# Designing an antibody Fv against the Myb-like domain of an RNA polymerase I termination factor

The target is the Myb-like domain of the RNA polymerase I termination factor from *Saccharomyces cerevisiae*.

Target sequence: KFTPSEENALDQFIEEYMKIRGLDRRQMCERIWSTDGVIRDGFWANISKVLPYRTRSSIYKHIRRKY

Starting Fv, numbered sequentially along each chain: VH: EVQLVESGGGLVQPGGSLRLSCAASGFNFYLAPLNWVRQAPGKGLEWVGQIKPETYGYTTHYAESVKGRFTISRDDSKNSLYLQMNSLKTEDTAVYYCARLVFHIKAFDYWGQGTTVTVSS VL: DIVMTQTPLSLSVTPGQPASISCKSSQSLVDSNGIDYLNWVLQKPGQSPQRLIYEASNRFSGVPDRFSGSGSGTDFTLKISRVEAEDVGVYYCMQSIGFTTFGQGTKLEIK

Folding the sequences together gives this model.
Amino acid sequence: KFTPSEENALDQFIEEYMKIRGLDRRQMCERIWSTDGVIRDGFWANISKVLPYRTRSSIYKHIRRKY
Amino acid sequence: EVQLVESGGGLVQPGGSLRLSCAASGFNFYLAPLNWVRQAPGKGLEWVGQIKPETYGYTTHYAESVKGRFTISRDDSKNSLYLQMNSLKTEDTAVYYCARLVFHIKAFDYWGQGTTVTVSS
Amino acid sequence: DIVMTQTPLSLSVTPGQPASISCKSSQSLVDSNGIDYLNWVLQKPGQSPQRLIYEASNRFSGVPDRFSGSGSGTDFTLKISRVEAEDVGVYYCMQSIGFTTFGQGTKLEIK
Repeated sequence: KFTPSEENALDQFIEEYMKIRGLDRRQMCERIWSTDGVIRDGFWANISKVLPYRTRSSIYKHIRRKY
Repeated sequence: EVQLVESGGGLVQPGGSLRLSCAASGFNFYLAPLNWVRQAPGKGLEWVGQIKPETYGYTTHYAESVKGRFTISRDDSKNSLYLQMNSLKTEDTAVYYCARLVFHIKAFDYWGQGTTVTVSS
Repeated sequence: DIVMTQTPLSLSVTPGQPASISCKSSQSLVDSNGIDYLNWVLQKPGQSPQRLIYEASNRFSGVPDRFSGSGSGTDFTLKISRVEAEDVGVYYCMQSIGFTTFGQGTKLEIK
């Protein structure tokens, strides 16, 4: 499904996102699962740019499964 | 972890050419808009130009002072950013920095150490 | 181009005292989501520029809390609540809503 290198790219994005914004793992999970945080700071739109050949839906489902 | 290392600076005569490189590591280079910023001796920071990622067609933009003379390119397979400088003038004398733009906050979070270009007779 | 104007261009401050730097842009830096794309950068003597503030008021990780950014639209301020010796250097505002432009810089000195 997702390759190891794709997983690595998504992980690096999330790690940088958390570091810059001062979020711990729990806070990041809360954002990922938040219903009204969908486009609050553009997280889903931005993480989709990491793998532009993947659908936003597939990235969304993958990240939520992992977190 | 994130590193940006500029190279290729040196002494060159007016009208000459020089090519700068910026080697990057520790991040997804292909996603990052990348910028050159310069600083003349004793002066402030001056943006030189930007190249956008492949998803935006590798489009480039330049400060008016260098337009037509400078060309920014990137090689995503080598994690490298380049600045080709032609028709150099003495006012191009500066330290040249590469800087990574973090696209989701539109801010420079890492800068290289800089490479010095001196244009004089 | 969006012109960024800093005042003052030079500032001499006694250690422990506050400092304030103004940055004004020729055009609004706010996007449709209400985010101001105004950044502050510090260049310490003999060093490369380093990140300080993003989105007008957010400190990058590792930036001391004595630094605070404020403002919106075209008027922005960087404040240092108590200046320390390590804060010396040149402070630049820069905008990233368009093609990046920098202010002229504000040199902060002790004394």

All structures and binding outcomes here are computed predictions, not measurements.

## Step 1: heavy-chain L31Q+T55N

The binder carrying L31Q+T55N roughly matches the starting design, our first template, in predicted binding. Heavy-chain Leu31 has no stable partner, whereas Gln31 touches target Ala9 and hydrogen-bonds to its backbone. Heavy-chain Asn55 keeps threonine's contact with target Pro52 and bonds to the backbone of target Val50. Heavy-chain Ile105 loses target Ile20, perhaps offsetting these gains, and the template stays.

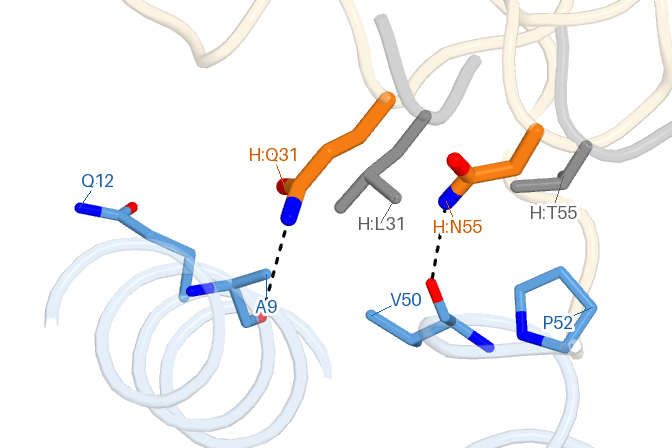
Heavy-chain L31Q+T55N, with old side chains gray, new ones orange, and target Ala9, Gln12, Val50 and Pro52 blue. Throughout, dashed lines are the polar contacts of just the one model drawn; only those that persist from model to model count as bonds in the text.

## Step 2: heavy-chain R100K+F103R

All told, the R100K+F103R variant is predicted to bind about as well as the template, which stays. Heavy-chain Lys100 preserves the salt bridge to target Glu16. Heavy-chain Arg103 gives up phenylalanine's packing against target Phe13, Asn46 and Lys49, and brings positive charge near that lysine. The contacts don't explain why this costs so little.

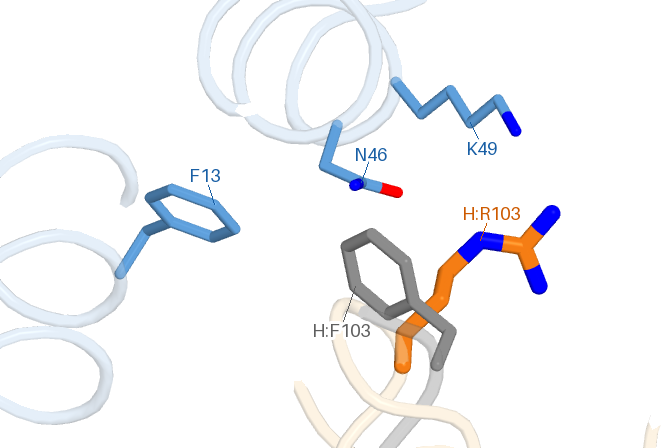
Heavy-chain F103R beside target Phe13, Asn46 and Lys49.

## Step 3: heavy-chain N28L+R100E+H104M

Consider N28L+R100E+H104M: predicted affinity falls far below the template's. No reliable pose emerges, so only the old contacts offer clues. Heavy-chain Glu100 would probably repel target Glu16, arginine's former partner. Methionine also replaces the heavy-chain His104 ring, which lies against target Phe13, Tyr17 and Asn46 and hydrogen-bonds to target Arg21.

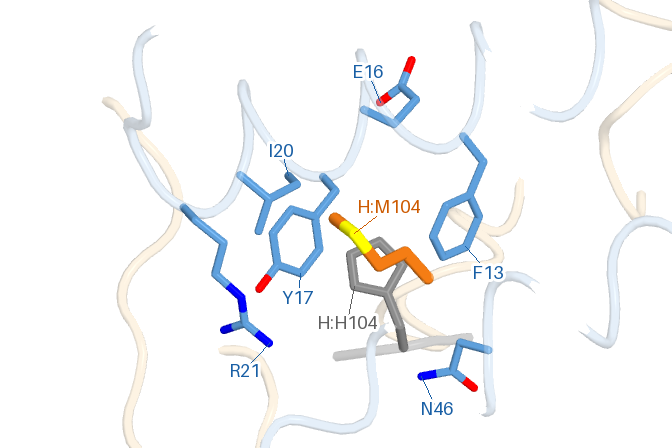
Heavy-chain H104M with target Phe13, Tyr17, Arg21 and Asn46.

## Step 4: heavy-chain N28F+L31M

With N28F+L31M, the binder underperforms the template in modelled binding. In CDR-H1, Asn28 only grazes target Gln12, while Phe28 covers target Asn8, Ala9 and Gln12. Heavy-chain Met31 newly reaches target Val50. This extra packing leaves the decline unexplained, a reminder that more contact need not mean a better design.

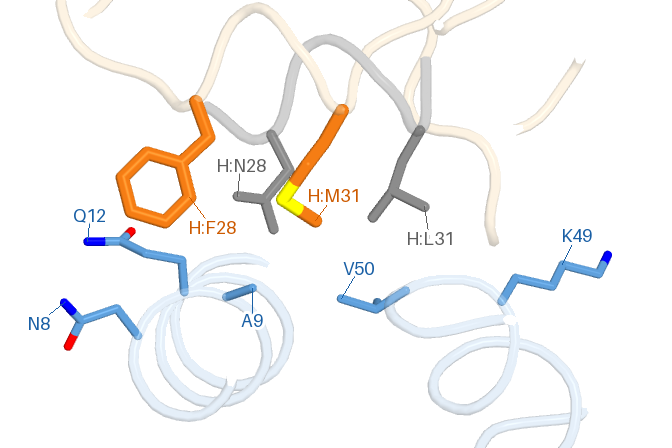
Heavy-chain N28F+L31M near target Asn8, Ala9, Gln12 and Val50.

## Step 5: heavy-chain N28T+T55V + light-chain D36N

The N28T+T55V+D36N variant is expected to bind more weakly than the template, and its placement is uncertain. Beforehand, heavy-chain Asn28 brushes target Gln12, heavy-chain Thr55 rests on target Pro52, and light-chain Asp36 has no consistent partner. Nothing here identifies the responsible mutation.

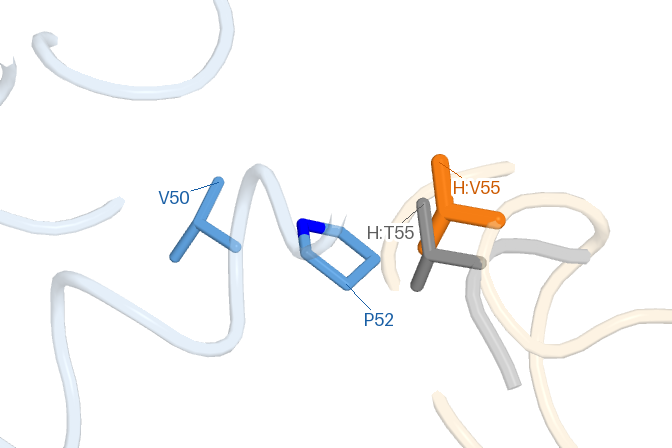
Heavy-chain T55V with target Val50 and Pro52.

## Step 6: heavy-chain N28T + light-chain N33Y

Take N28T+N33Y: predicted affinity rises, and this becomes the template. Light-chain Asn33 makes no lasting contact, but the larger Tyr33 reaches from CDR-L1 to target Gly42 and Ala45. Such small residues can leave room for a ring to lie close to the backbone. Heavy-chain Thr28 only skims target Asn8 and Gln12, so tyrosine seems the likelier contributor, though neither mutation is tested alone.

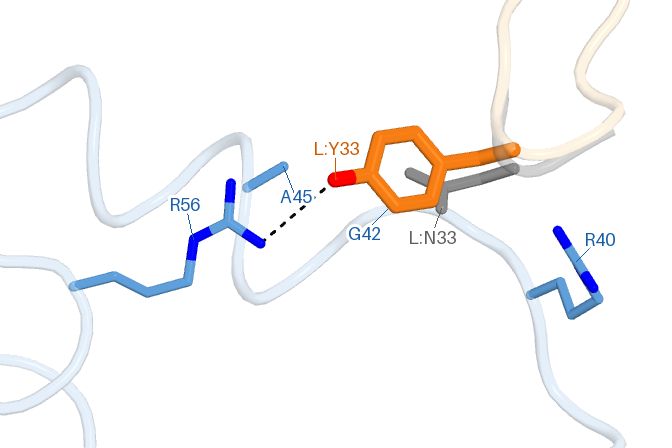
Light-chain N33Y among target Arg40, Gly42, Ala45 and Arg56.

## Step 7: heavy-chain Y30D+H104M

The binder carrying Y30D+H104M falls far short of the new template in predicted binding. It has no dependable pose. The mutations remove heavy-chain Tyr30, which hydrogen-bonds to target Asn8, and the heavy-chain His104 ring beside target Phe13 and Tyr17. Flexible methionine may be a poor substitute for a flat ring, but either change could matter.

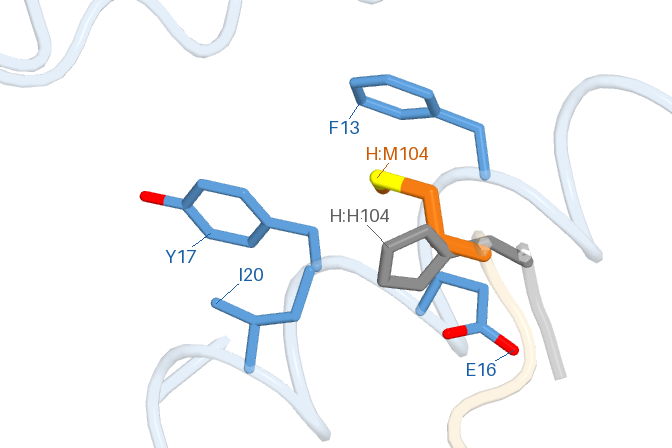
Heavy-chain H104M with target Phe13, Glu16, Tyr17 and Ile20.

## Step 8: heavy-chain T55M+F103W

Overall, the T55M+F103W variant is predicted to bind far more weakly than the template. Heavy-chain Met55 keeps target Pro52 but trades target Tyr53 for Lys49. Heavy-chain Trp103 retains phenylalanine's partners except target Val50. Heavy-chain Tyr56 also loses its packing against target Pro52 and its hydrogen bond to the target Lys49 backbone, suggesting that the added bulk disturbs a snug fit.

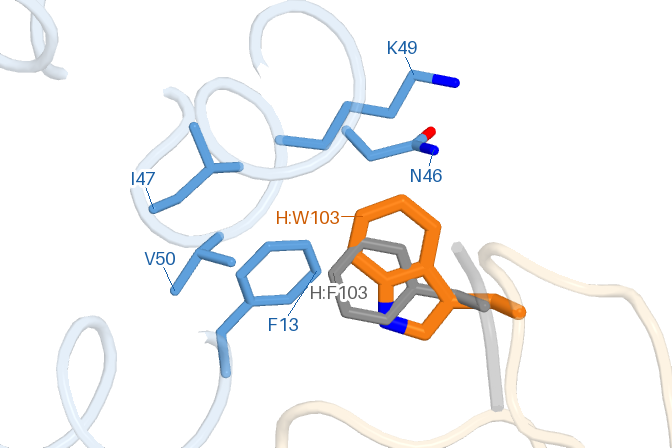
Heavy-chain F103W beside target Phe13, Asn46, Lys49 and Val50.

## Step 9: heavy-chain T55V+Y56I + light-chain Y54W

Consider T55V+Y56I+Y54W: relative to the template, computed affinity is sharply lowered. The new contacts are uncertain. In the template, heavy-chain Thr55 and Tyr56 both meet target Pro52, and an isoleucine side chain cannot reproduce tyrosine's hydrogen bond to the target backbone. Tryptophan may also be too large where light-chain Tyr54 meets target Ile20.

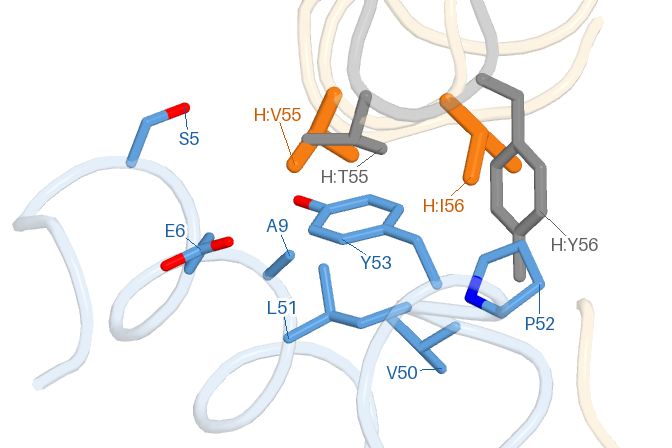
Heavy-chain T55V+Y56I with target Val50, Leu51, Pro52 and Tyr53.

## Step 10: heavy-chain Y56D+I105Y

With Y56D+I105Y, the binder greatly underperforms the template in modelled binding. No convincing pose is found. Short, charged aspartate probably cannot replace the heavy-chain Tyr56 ring against target Lys49 and Pro52, despite the lysine's opposite charge. Tyrosine may meanwhile crowd the spot where heavy-chain Ile105 touches target Ile20.

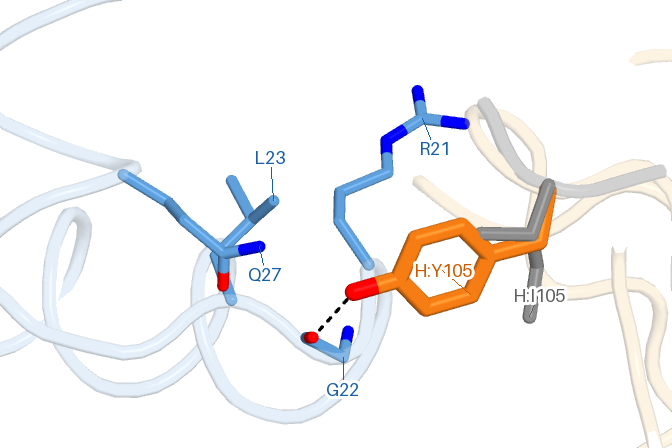
Heavy-chain I105Y with target Arg21, Gly22, Leu23 and Gln27.

## Step 11: heavy-chain T28Y+H104S + light-chain Y54M

All told, the T28Y+H104S+Y54M variant is expected to bind much more weakly than the template. Its position on the target is unresolved. Heavy-chain Thr28 has little contact to lose, so the likelier costs are the missing rings: heavy-chain His104 against target Phe13 and Tyr17, and light-chain Tyr54 against target Ile20.

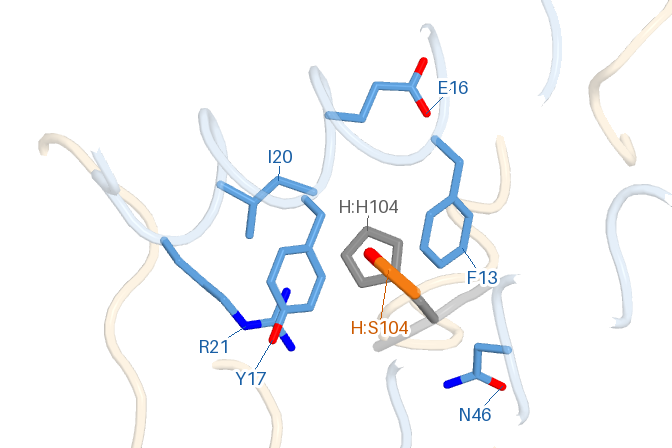
Heavy-chain H104S with target Phe13, Tyr17, Arg21 and Asn46.

## Step 12: heavy-chain V102Y+I105G + light-chain I35K

Take V102Y+I105G+I35K: predicted affinity drops far below the template's, with no trustworthy pose. Heavy-chain Val102 and Ile105 both lean on target Ile20, so enlarging one and stripping the other may spoil that hydrophobic fit. Light-chain Ile35 touches target Asp41, and any attraction lysine might offer there appears insufficient to compensate.

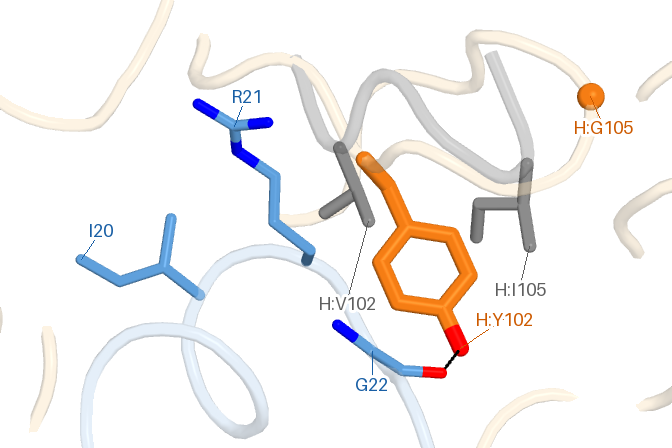
Heavy-chain V102Y+I105G with target Ile20, Arg21 and Gly22.

## Step 13: heavy-chain T55V+H104F

The binder carrying T55V+H104F far outperforms the template in predicted binding and replaces it. Heavy-chain Phe104 gives up histidine's hydrogen bond to target Arg21, but keeps target Phe13, Tyr17 and Asn46 and adds target Glu16 and Ile20. Heavy-chain Val55 touches target Pro52 and Tyr53, as threonine does. Elsewhere, heavy-chain Val102 loses target Ile20, and light-chain Tyr33 loses target Ala45.

A larger, less polar ring plausibly suits this largely hydrophobic helical surface. Valine may help too, although it also appears in the unsuccessful combinations of steps 5 and 9, and no variant separates the two mutations.

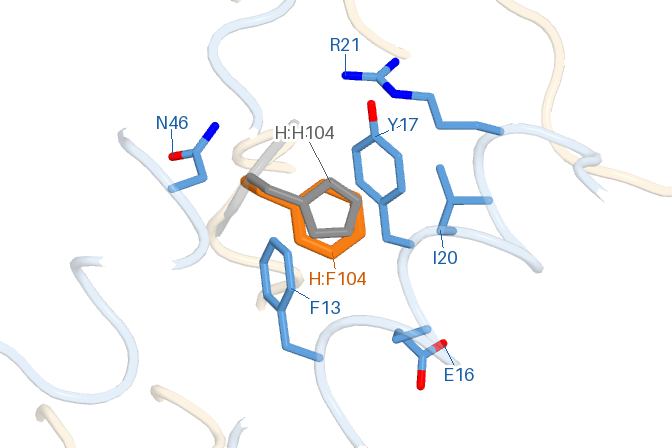
Heavy-chain H104F among target Phe13, Glu16, Tyr17, Ile20, Arg21 and Asn46.

## Step 14: heavy-chain Y30S+E54K + light-chain F99L

On balance, the Y30S+E54K+F99L variant is predicted to bind much like the template, which stays. Heavy-chain Ser30 loses tyrosine's hydrogen bond to target Asn8, hinting that this bond is dispensable. The other mutated positions have no stable target contact before or after. Light-chain Tyr33 gains target Asp41 and Ala45, while heavy-chain Lys106 approaches the like-charged target Lys49.

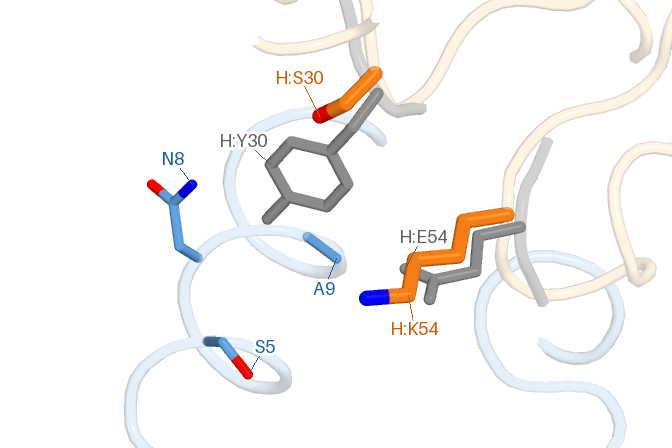
Heavy-chain Y30S+E54K with target Ser5, Asn8 and Ala9.

## Step 15: heavy-chain L34M+G57S + light-chain F99L

Consider L34M+G57S+F99L: computed affinity is slightly raised, and all three mutations join the template. They sit in CDR-H1, CDR-H2 and CDR-L3 respectively, and neither old nor new residues consistently touch the target. Heavy-chain Lys106 again nears target Lys49, which cannot explain a gain. A subtle effect on loop shape is possible.

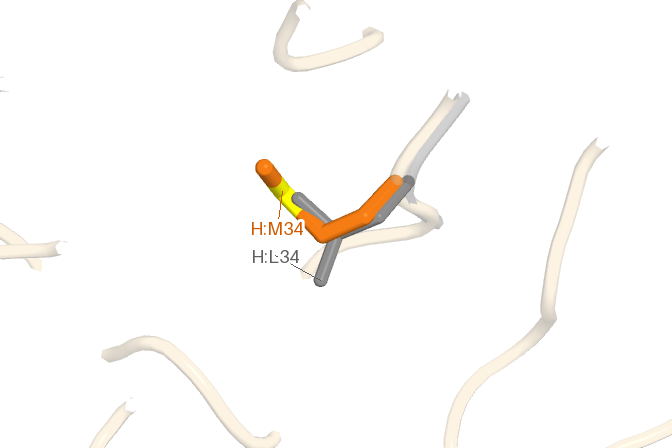
Heavy-chain L34M, with no target residue close enough to draw.

## Step 16: heavy-chain F103S+F104I

With F103S+F104I, the binder trails the template by a wide margin in predicted binding. It cannot be placed reliably. The template's two CDR-H3 rings share target Phe13 and Asn46, and together reach from target Ile20 to Val50. Small serine and branched isoleucine probably cannot cover that surface.

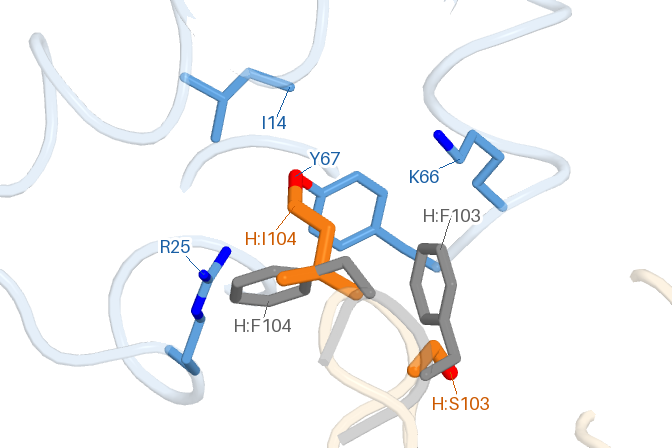
Heavy-chain F103S+F104I with target Ile14, Arg25, Lys66 and Tyr67.

## The final design

The best design comes from step 15 and is predicted to bind far better than the start, with a confidently modelled interface. It carries heavy-chain N28T+L34M+T55V+G57S+H104F and light-chain N33Y+F99L.

Final sequence: VH: EVQLVESGGGLVQPGGSLRLSCAASGFTFYLAPMNWVRQAPGKGLEWVGQIKPEVYSYTTHYAESVKGRFTISRDDSKNSLYLQMNSLKTEDTAVYYCARLVFFIKAFDYWGQGTTVTVSS VL: DIVMTQTPLSLSVTPGQPASISCKSSQSLVDSYGIDYLNWVLQKPGQSPQRLIYEASNRFSGVPDRFSGSGSGTDFTLKISRVEAEDVGVYYCMQSIGLTTFGQGTKLEIK

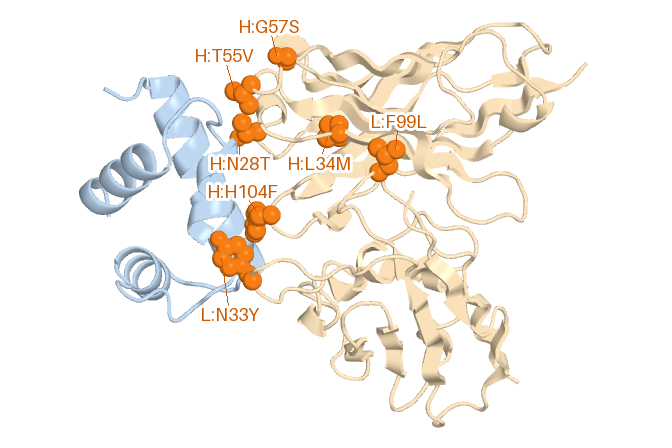
The final complex, with the target pale blue, the binder pale orange, and side chains that differ from the start as orange spheres.

## What this target wants from a binder

The predictions favor an aromatic center in CDR-H3: heavy-chain Phe103 against target Phe13, Asn46, Lys49 and Val50, and heavy-chain Phe104 against target Phe13, Tyr17 and Ile20. Every variant lacking a ring at heavy-chain position 104 fares far worse, though each carries other mutations. Heavy-chain position 103 is less clear, since arginine is tolerated in one combination and tryptophan accompanies a large loss in another.

Around that center, they favor a positive residue at heavy-chain position 100 for target Glu16, a compact one at heavy-chain position 55 for target Pro52, and heavy-chain Tyr56 for both packing and a backbone hydrogen bond. Heavy-chain Ile105 and light-chain Tyr54 cover target Ile20. At the edges, light-chain Tyr33 lies against target Gly42, and light-chain Glu55 pairs with target Arg21.

The predictions argue against combinations that remove the central rings or heavy-chain Tyr56, enlarge heavy-chain positions 55 and 103 together, put an acid at heavy-chain position 100, or replace heavy-chain Ile105 or light-chain Tyr54. Extra contacts from CDR-H1 bring no dependable gain in modelled binding.